# Reading a Minibinder Interface on Cellulose Synthase

The target is cellulose synthase from Caulobacteraceae, possibly one domain of it.

Target sequence: MLKSLSSRTAAPEAAKVADAADLRYLAARQFSAQWRAVMLAMADELFENFSAQEAWGFYRQIGLRVSRSVALPPVKTLEELEASLNVVLAEMDWGYVSLSLADSAIAIRHRAYPGQYLEDASGHWRRAFCALLEGVYTVWLQSQGGRPEMTATHREGASDDVLEFSYGL

Starting binder, the first parent: MLKAIFNLLADPDPDAEDIEDYMALYSETYARYKANGGSSRDREVLRLAGRQLKKLMSPEEYREFIEAFR

Folding the sequences together gives this model.
């Protein structure tokens, strides 16, 4: 198992529901203590002292750089793409993704982003990571045959915890 | 196959050169759909590729093509 992280868990007597306090403790360890304060402070600095467009653009450029350094192997199907993305995301502790197909786009839903359960009262880190993922998904999907004019664009979803993107024109 | 999906999403005005690619996408996706018990992603690919083929083929051509997958 690792249990079928698709909702996570297990126990012998009956499937054991994980304690929320235990889950928060484990989730906090997902974001490296060595770098956490610096990454959060950087997001605050950029979004407080630059325009939203400039700060967003900065993080998107960082995403482009990251995805250039982490290649995906060629895949043939949406199922294989989703699986390949999840291998790489898991190696970086960046969470996991599901892909679905809409009329004119691939819908991307990213879960368990680093720092999701940490205090982020301003929301600046969440915004930074959304912008970074725009760059990452744009490059990664382009590497698998996406056209040059197609991009990943963040969409506000029903929940702040699931980061949503549309990959298309 | 994945590239054909990207082209399908980015191609508002398909042309005759696209017919063979969409036919191949449809055929390959249908085979996987049957073999794997039918996923919603495969169903959507079939729907979208079929819609494009319907635009590109005559009604008779489209009917003959789709009949192969009944």

No structure or binding effect described here has been measured; all of them are computed predictions.

## Helix 1 along the target's loops and strand

The first candidate carries F6N and N7E, neighbours on the binder's helix 1. In the parent, F6 packs against the target's I106, L141, Q144, G145, G146, M150 and Y167, while N7 only grazes R147. What happens to binding of the target when the binder carries F6N and N7E?

Result: Binding probably deteriorates, and by a large margin, so the parent stays. The model finds no settled placement for this candidate, which leaves no new contacts to read. A likely reason is that small, polar N6 cannot replace a broad aromatic ring among I106, L141 and Y167, though the pair is not separated.

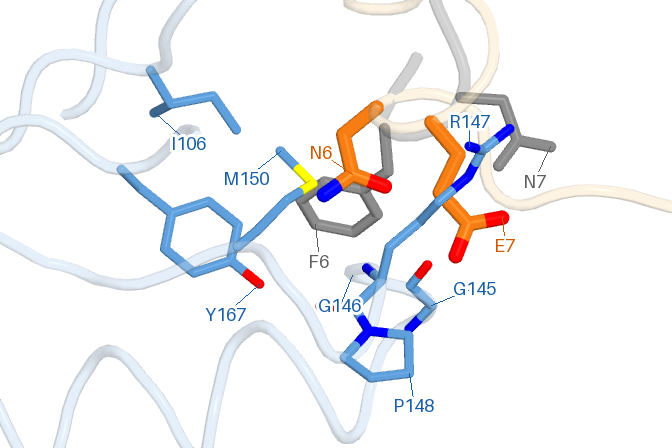
F6N and N7E in close-up, old side chains gray and new ones orange, with target residues including I106, G145, R147 and Y167 in blue; the variant is laid onto the earlier design's pose. In every panel, a dashed line is a polar contact in that particular model; the discussion ignores those that don't recur across predictions.

The next candidate has one mutation, L2Y, near the start of helix 1. L2 packs on the target's K76, T77, L78 and L81, and its backbone hydrogen-bonds with the backbone of K76. Classify the effect of L2Y on binding to the target as increased, decreased or unchanged.

Result: Decreased, the prediction says, and strongly; the parent is kept. No trustworthy pose emerges. Tyrosine is bulkier than leucine and carries a polar hydroxyl, so it probably suits the space beside L78 and L81 poorly.

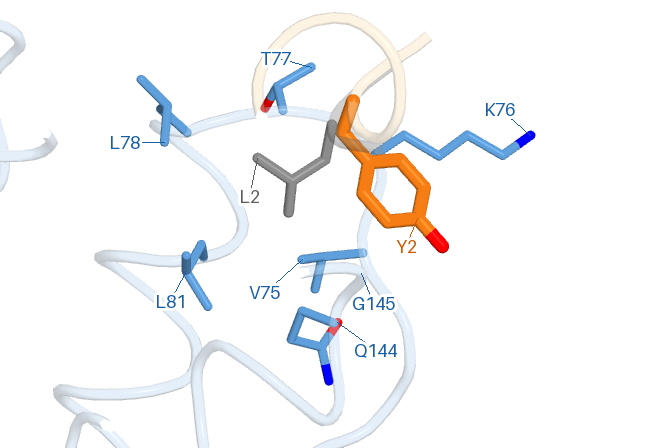
Close-up of L2Y with the target's V75, K76, T77, L78, L81, Q144 and G145.

Now K3L and L9Q change helix 1 together. K3 makes only slight contact with the target's G145. L9 packs on L101, S104, A105 and I106. Is this pair likely to strengthen binding?

Result: No, it probably weakens it a great deal, and the parent is unchanged. The predicted complex is too uncertain to yield contacts. Q9 would set a polar amide against largely nonpolar neighbours, a plausible cost, but K3L could contribute too.

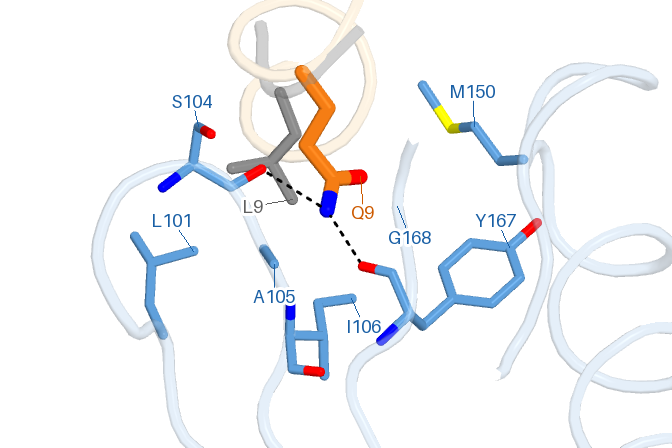
Close-up of L9Q with target residues including L101, S104, A105, I106 and M150.

## Helix 1 and helix 3 around L101

This candidate pairs L9T on helix 1 with E44F on helix 3. L9 has the contacts just described; E44 packs on the target's L101 and sits near D103, which has the same negative charge. What happens to binding in the L9T, E44F variant?

Result: It likely goes down, and far down, so neither mutation is carried forward. The binder's position cannot be modelled with confidence. Threonine is shorter and more polar than leucine, which may leave L101 and I106 poorly covered, although E44F is not ruled out as a cause.

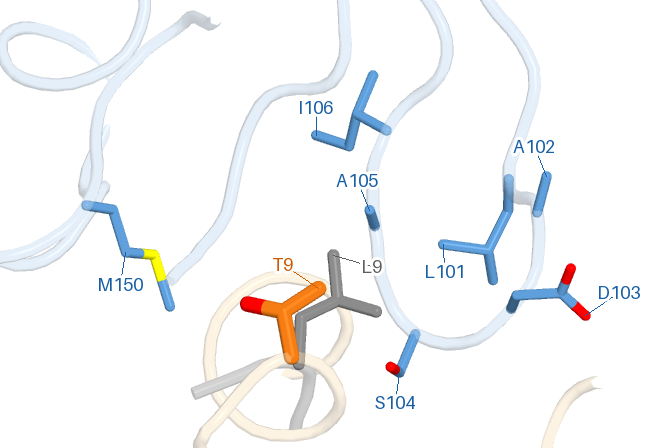
Close-up of L9T with the target's L101, A102, D103, S104, A105, I106 and M150.

Three mutations come next: M1F at the binder's tip, I5K on helix 1 and E44N on helix 3. M1 brushes the target's K76 and T77, I5 packs on L78, and E44 is as before. Is the M1F, I5K, E44N variant predicted to be the better binder here?

Result: No, it is predicted much worse, and the parent remains. Again there is no dependable arrangement to inspect. K5 would bring a charge to the place where a greasy side chain meets L78, a likely penalty, but the trio cannot be untangled.

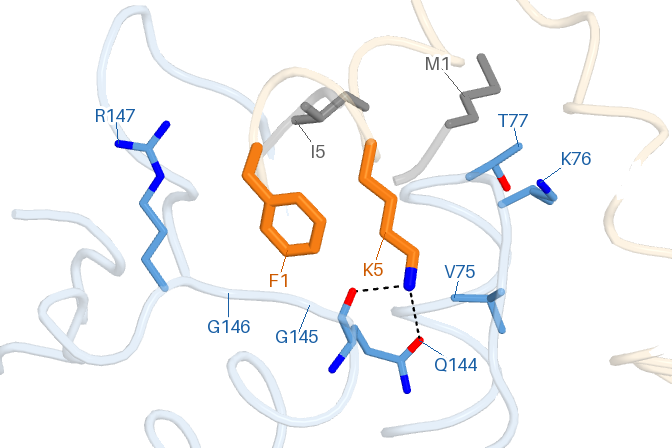
Close-up of I5K and M1F with target residues including V75, K76, T77, Q144 and R147.

Next, L9I joins E44Y and L48I, the last two on helix 3. L9 and E44 keep their earlier contacts, and L48 packs on the target's L101 and D103. Would the L9I, E44Y, L48I variant bind the target less well than the parent?

Result: Yes, less well by prediction, and the drop is large; the parent stands. The model does not commit to a pose. The contacts do not explain this one: two of the swaps keep a nonpolar side chain of similar size, and nothing isolates E44Y.

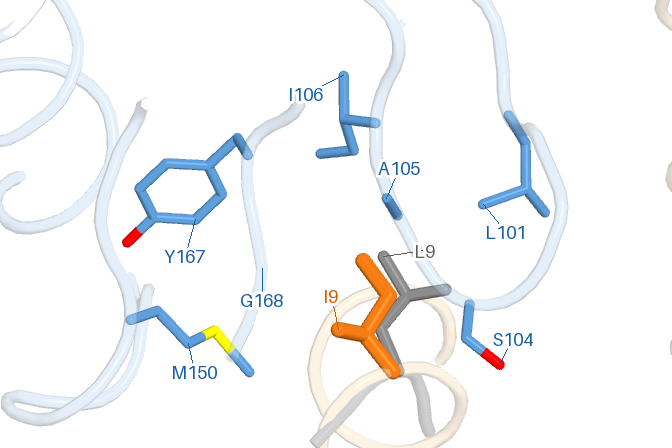
Close-up of L9I with target residues including L101, S104, A105, I106 and Y167.

## The start of helix 3 beside L78 and E79

Here R41L acts alone. R41 packs on the target's L78 and E79, forms salt bridges with E79 and E82, and its side chain hydrogen-bonds to the backbone of L99. What happens to binding of the target when the binder carries R41L?

Result: Binding probably improves, and R41L becomes part of the parent. L41 packs on L78, E79 and S100, without the salt bridges. Perhaps nonpolar contact with L78 is worth more here than the charge pairs, since a buried charge must give up water.

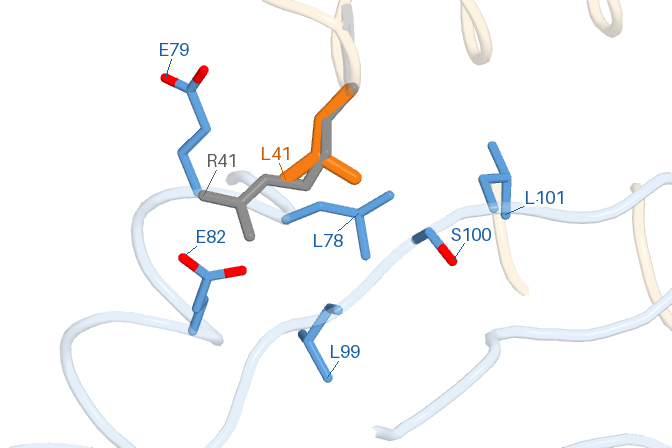
Close-up of R41L with the target's L78, E79, E82, L99, S100 and L101, the old binder laid onto the new pose.

## Helix 1 again, with both ends of helix 3

F6L and L9A now shorten two helix 1 side chains. F6 has its original contacts, and L9 now reaches the target's M150 as well as L101, S104, A105 and I106. Classify the effect of F6L with L9A on binding to the target as increased, decreased or unchanged.

Result: Decreased, by a large predicted margin, so both are dropped. L6 packs only on G145. A9 packs on I106 and gains a backbone-to-backbone hydrogen bond with A105. Elsewhere, L2 loses its bond with K76 and R47 its salt bridge with D103. Alanine probably fills too little of leucine's space, but the pair is not separated.

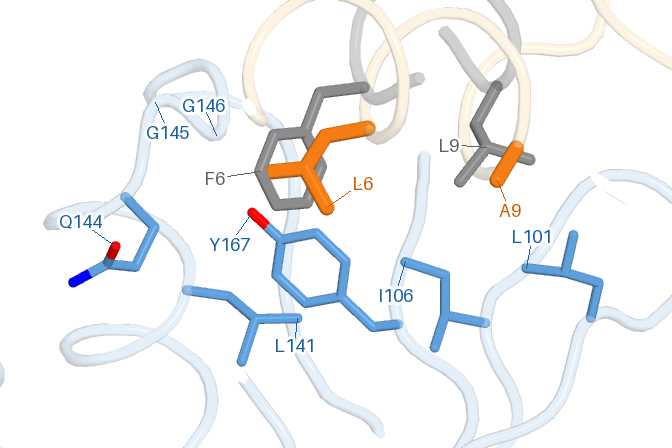
Close-up of F6L and L9A with target residues including L101, I106, L141, Q144 and Y167.

F6L returns, this time with S40R at the start of helix 3. F6 is still in its broad contact with the target, and S40 touches nothing steadily. Are F6L and S40R likely to strengthen binding?

Result: Yes, likely, and both join the parent. L6 packs on Q144, G145, G146 and Y167, giving up I106, L141 and M150. R40 forms a salt bridge with E82, and its side chain hydrogen-bonds to the backbone of L99. The opposite charges of R40 and E82 offer a plausible reason, though the credit cannot be divided.

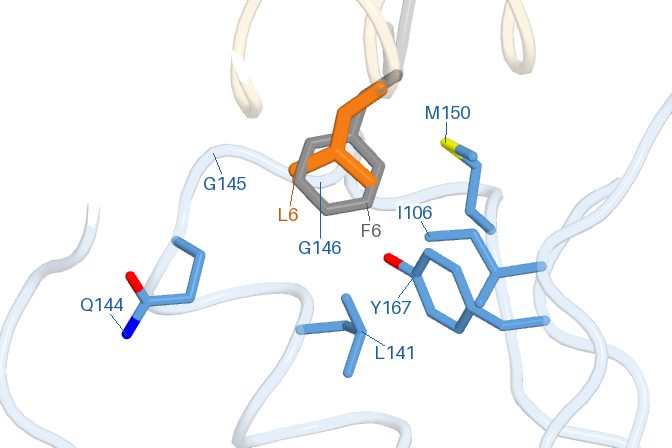
Close-up of F6L with target residues including I106, L141, Q144, M150 and Y167.

L9K, E44P and L48A come together. In this parent, L9 packs on the target's S104, A105 and I106. E44 packs on S100, with a side-chain hydrogen bond to the backbone of L101, and L48 packs on L101 and D103. What happens to binding in this variant?

Result: It likely goes down sharply, and the parent is retained. No reliable pose survives. Proline tends to disturb a helix and cannot supply E44's side-chain hydrogen bond, which may contribute, but so may either of the other mutations.

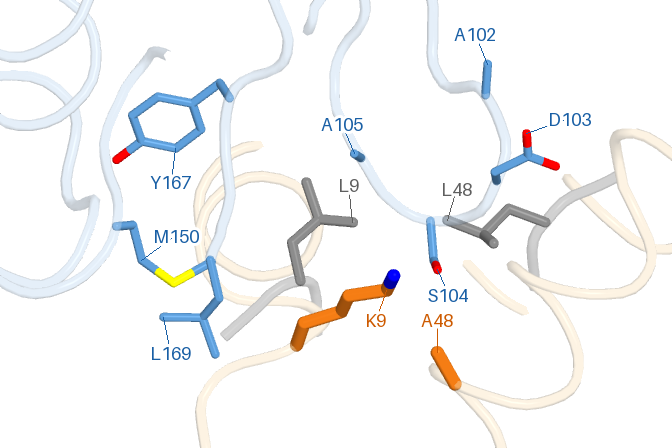
Close-up of L9K and L48A with target residues including A102, D103, S104, A105 and M150.

## Helix 3 beside D103

R51K tests a single position on helix 3, where R51 forms a salt bridge with the target's D103. Is the R51K variant predicted to be the better binder here?

Result: No, it is predicted comparable, and the parent keeps R51. K51 holds the salt bridge with D103, while R47 gains one of its own and a side-chain hydrogen bond to the backbone of L101. Both lysine and arginine are positively charged, which probably explains the small effect.

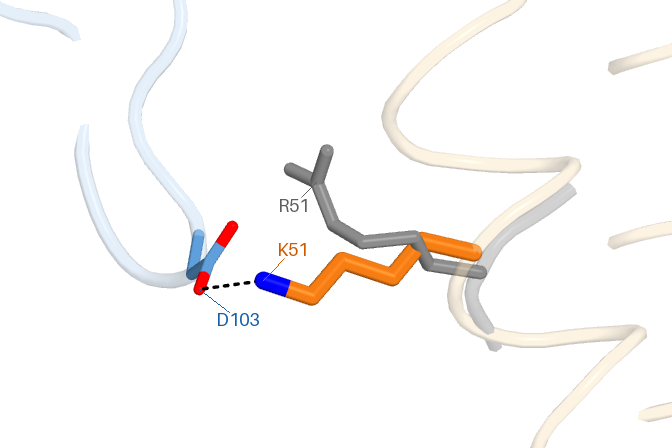
Close-up of R51K with the target's D103.

R32H on helix 2 arrives with L48V on helix 3. R32 packs on the target's T77, and L48 on L101 and D103. Would the R32H, L48V variant bind the target less well than the parent?

Result: No, it would bind better, according to the prediction, and both mutations are carried forward. H32 still packs on T77, and V48 packs on L101 and A102. M1 gains contact with T77 and a backbone-to-backbone hydrogen bond with K76. Valine stays nonpolar beside L101, but these modest shifts do not show which mutation matters.

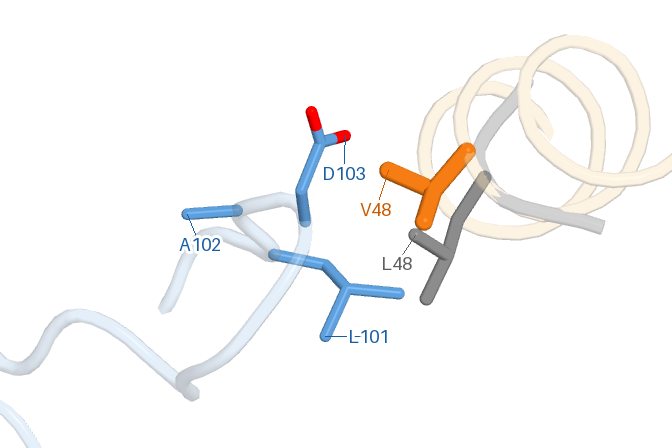
Close-up of L48V with the target's L101, A102 and D103.

E20P on helix 2, E44Q on helix 3 and E60R on helix 4 follow. E20 and E60 make no steady contact with the target; E44 packs on S100 and its side chain hydrogen-bonds to the backbone of L101. What happens to binding of the target when the binder carries all three?

Result: Binding probably stays level, and the parent is unchanged. Q44 reproduces both of E44's contacts, and the other two positions remain clear of the target. Glutamine is polar without the charge, which likely lets it stand in for glutamate.

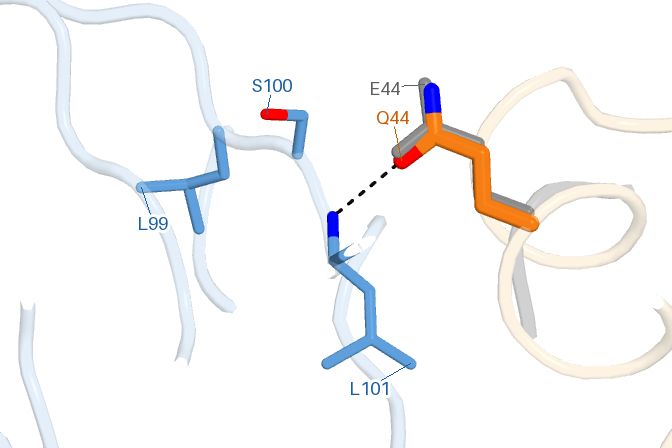
Close-up of E44Q with the target's L99, S100 and L101.

## Helix 1 and helix 3, larger and charged side chains

L9F and E44Y put aromatic rings on both helices. L9 packs on the target's L101, S104, A105 and I106, and E44 has the contacts just given. Classify the effect of this pair on binding to the target as increased, decreased or unchanged.

Result: Decreased, with a large predicted loss; neither is kept. The model cannot place the binder convincingly. Both new side chains are bulkier than the old ones, so crowding is a reasonable guess, without saying at which position.

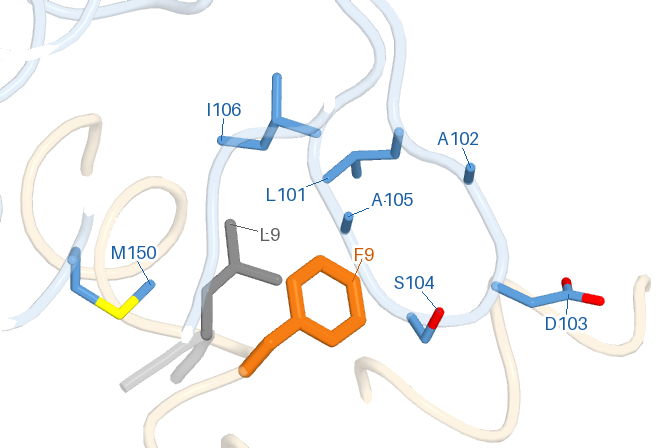
Close-up of L9F with target residues including L101, D103, S104, A105 and I106.

The next trio is L6R on helix 1 with R51H and Q52H on helix 3. L6 packs on the target's Q144, G145, G146 and Y167. R51 packs on D103 and forms a salt bridge with it, and Q52 just reaches D103. Is this trio likely to strengthen binding?

Result: No, it probably weakens it severely, and the parent holds. There is no firm pose to compare. R6 would put a charge where a nonpolar side chain sits, a likely problem, though the loss of R51 may matter as well.

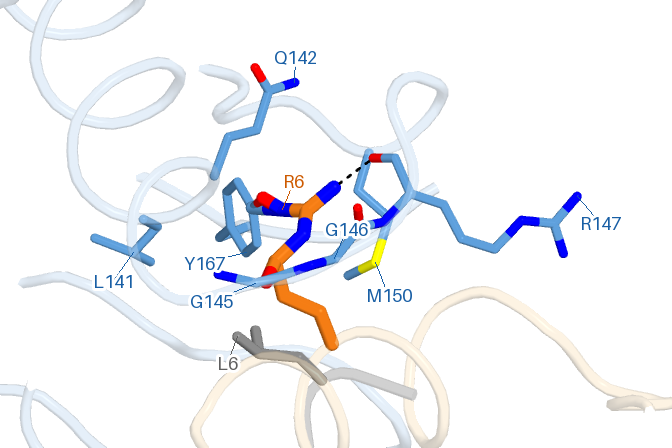
Close-up of L6R with target residues including L141, G145, R147, M150 and Y167.

## The binder's tip and both ends of helix 3

M1D changes the tip while V48W enlarges a helix 3 side chain. M1 packs on the target's T77 and shares a backbone-to-backbone hydrogen bond with K76; V48 packs on L101 and A102. What happens to binding in the M1D, V48W variant?

Result: It likely stays put, so the parent does too. W48 packs on L101 and D103, and its side chain hydrogen-bonds to the backbones of A102 and D103. D1 merely skims K76 and T77, L2 loses K76 and L78, and I5 loses L78. Gains at one end may offset losses at the other.

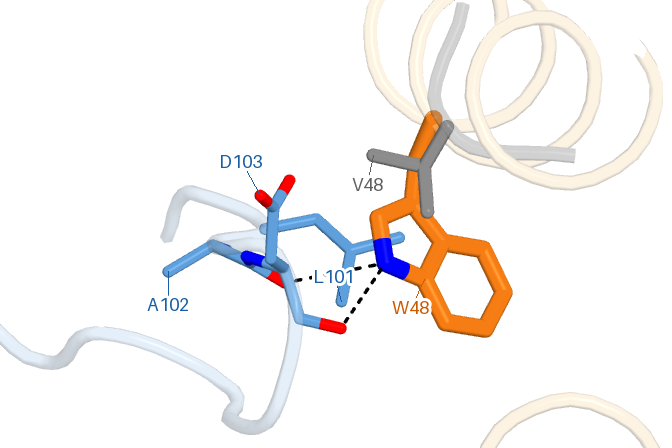
Close-up of V48W with the target's L101, A102 and D103.

D11N and S39L, both in binder loops, join E44Q on helix 3. D11 touches nothing steadily, S39 hydrogen-bonds to the target's E79, and E44 is unchanged from before. Is the D11N, S39L, E44Q variant predicted to be the better binder here?

Result: Yes, predicted better, and all three enter the parent. L39 packs on E79, and Q44 keeps the contacts of E44. I5 gains L101, A10 gains M150 and V48 gains D103, while the binder's D42 no longer sits close to like-charged E79. Easing that repulsion may help, but no single mutation can be credited.

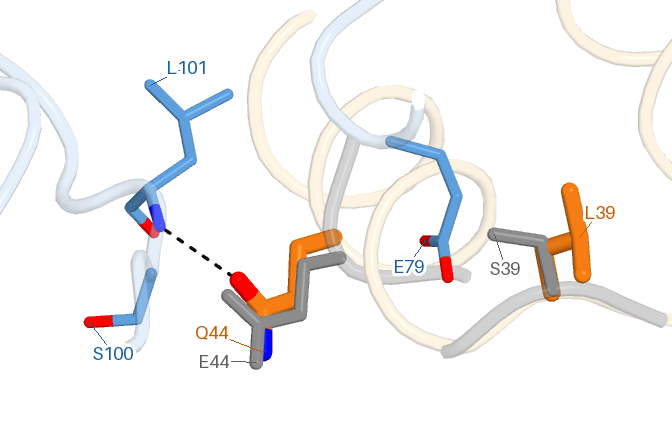
Close-up of E44Q and S39L with the target's E79, S100 and L101.

L2M on helix 1 and L41V on helix 3 make smaller changes. L2 packs on the target's V75, K76, T77, L78, L81 and Q144 and keeps its backbone bond with K76; L41 packs on L78, E79, E82 and L99. Would the L2M, L41V variant bind the target less well than the parent?

Result: Yes, less well by prediction, a plain loss, and the parent stays. M2 keeps the backbone bond but gives up T77 and Q144. V41 retains only L78 and E79, and R40 loses its salt bridge with E82. Valine is shorter than leucine, which probably limits its reach, but L2M shares the blame.

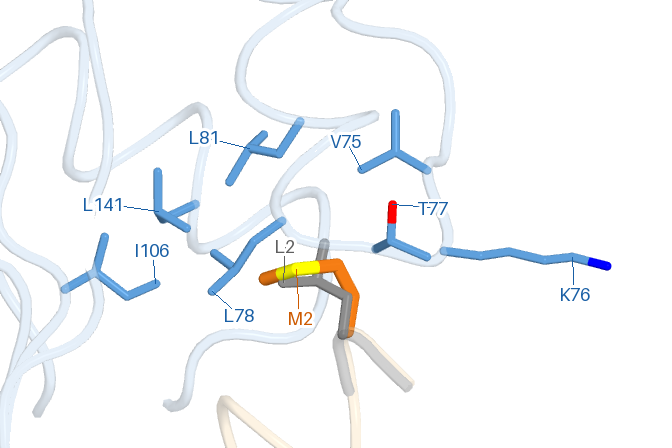
Close-up of L2M with target residues including V75, K76, L78, L81 and I106.

## The middle of helix 1

K3S and A10V both lie on helix 1. K3 lightly meets the target's Q144, and A10 packs on R147 and M150. What happens to binding of the target when the binder carries K3S and A10V?

Result: Binding probably deteriorates by a large margin, and the parent is kept. S3 lightly meets Q144 and G145. V10 packs on S104, A105, I106, M150 and G168, yet M1 loses its bond with K76, I5 loses L101 and L9 loses S104. Bulkier V10 may disturb its neighbours, but the contacts do not fully explain so large a drop.

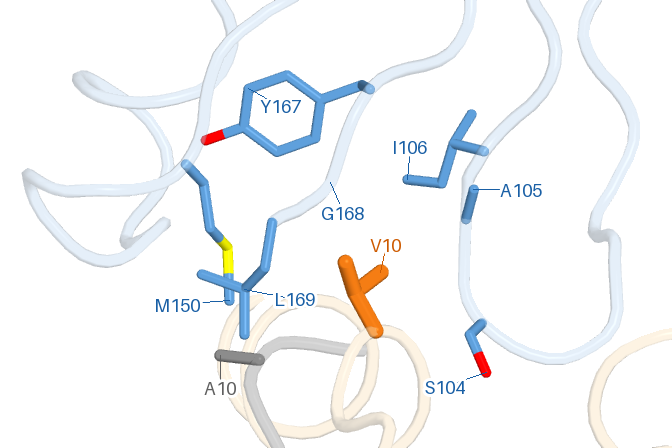
Close-up of A10V with target residues including S104, A105, I106, M150 and L169, the old binder laid onto the new pose.

## The whole interface

The best design overall is the last parent. It carries F6L, D11N, R32H, S39L, S40R, R41L, E44Q and L48V, and is predicted to bind far better than the start.

Final design: MLKAILNLLANPDPDAEDIEDYMALYSETYAHYKANGGLRLDRQVLRVAGRQLKKLMSPEEYREFIEAFR

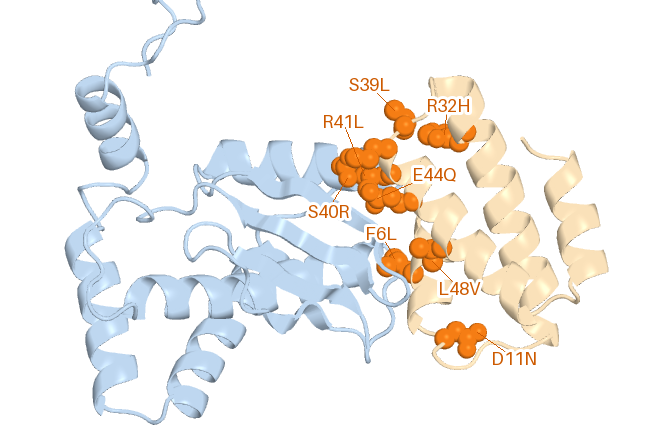
The whole final complex, with the target pale blue, the binder pale orange and the side chains that differ from the start shown as orange spheres.

## What this target wants from a binder

The predictions favor a nonpolar helix 1. Positions 2, 5, 6 and 9 face a largely greasy surface that includes the target's L78, L81, L101, A105, I106 and Y167. Leucine is the safest choice at 2, where tyrosine alone is predicted to cost a great deal. It also holds at 9, where every replacement tried comes with a large predicted loss, though always in company. Position 6 accepts leucine in place of phenylalanine, while the candidates with asparagine or arginine there fall far. Position 10 is best left small, with the caution that A10V was tried only alongside K3S.

On helix 3, the clearest lesson is at 41, where leucine is predicted to beat arginine in a direct test. Nearby, R40 can pair with the target's E82. Position 44 suits a polar side chain that can hydrogen-bond to the backbone of L101: glutamine matches glutamate's contacts, while the candidates with aromatic rings or proline all do poorly, again in company. Position 48 tolerates valine and perhaps tryptophan beside L101. Position 51 wants a positive charge facing D103, and lysine serves about as well as arginine.

What to avoid, on these predictions, is polar or charged side chains on the greasy face of helix 1, extra bulk at position 2, and the assumption that more contacts at one residue mean a better binder.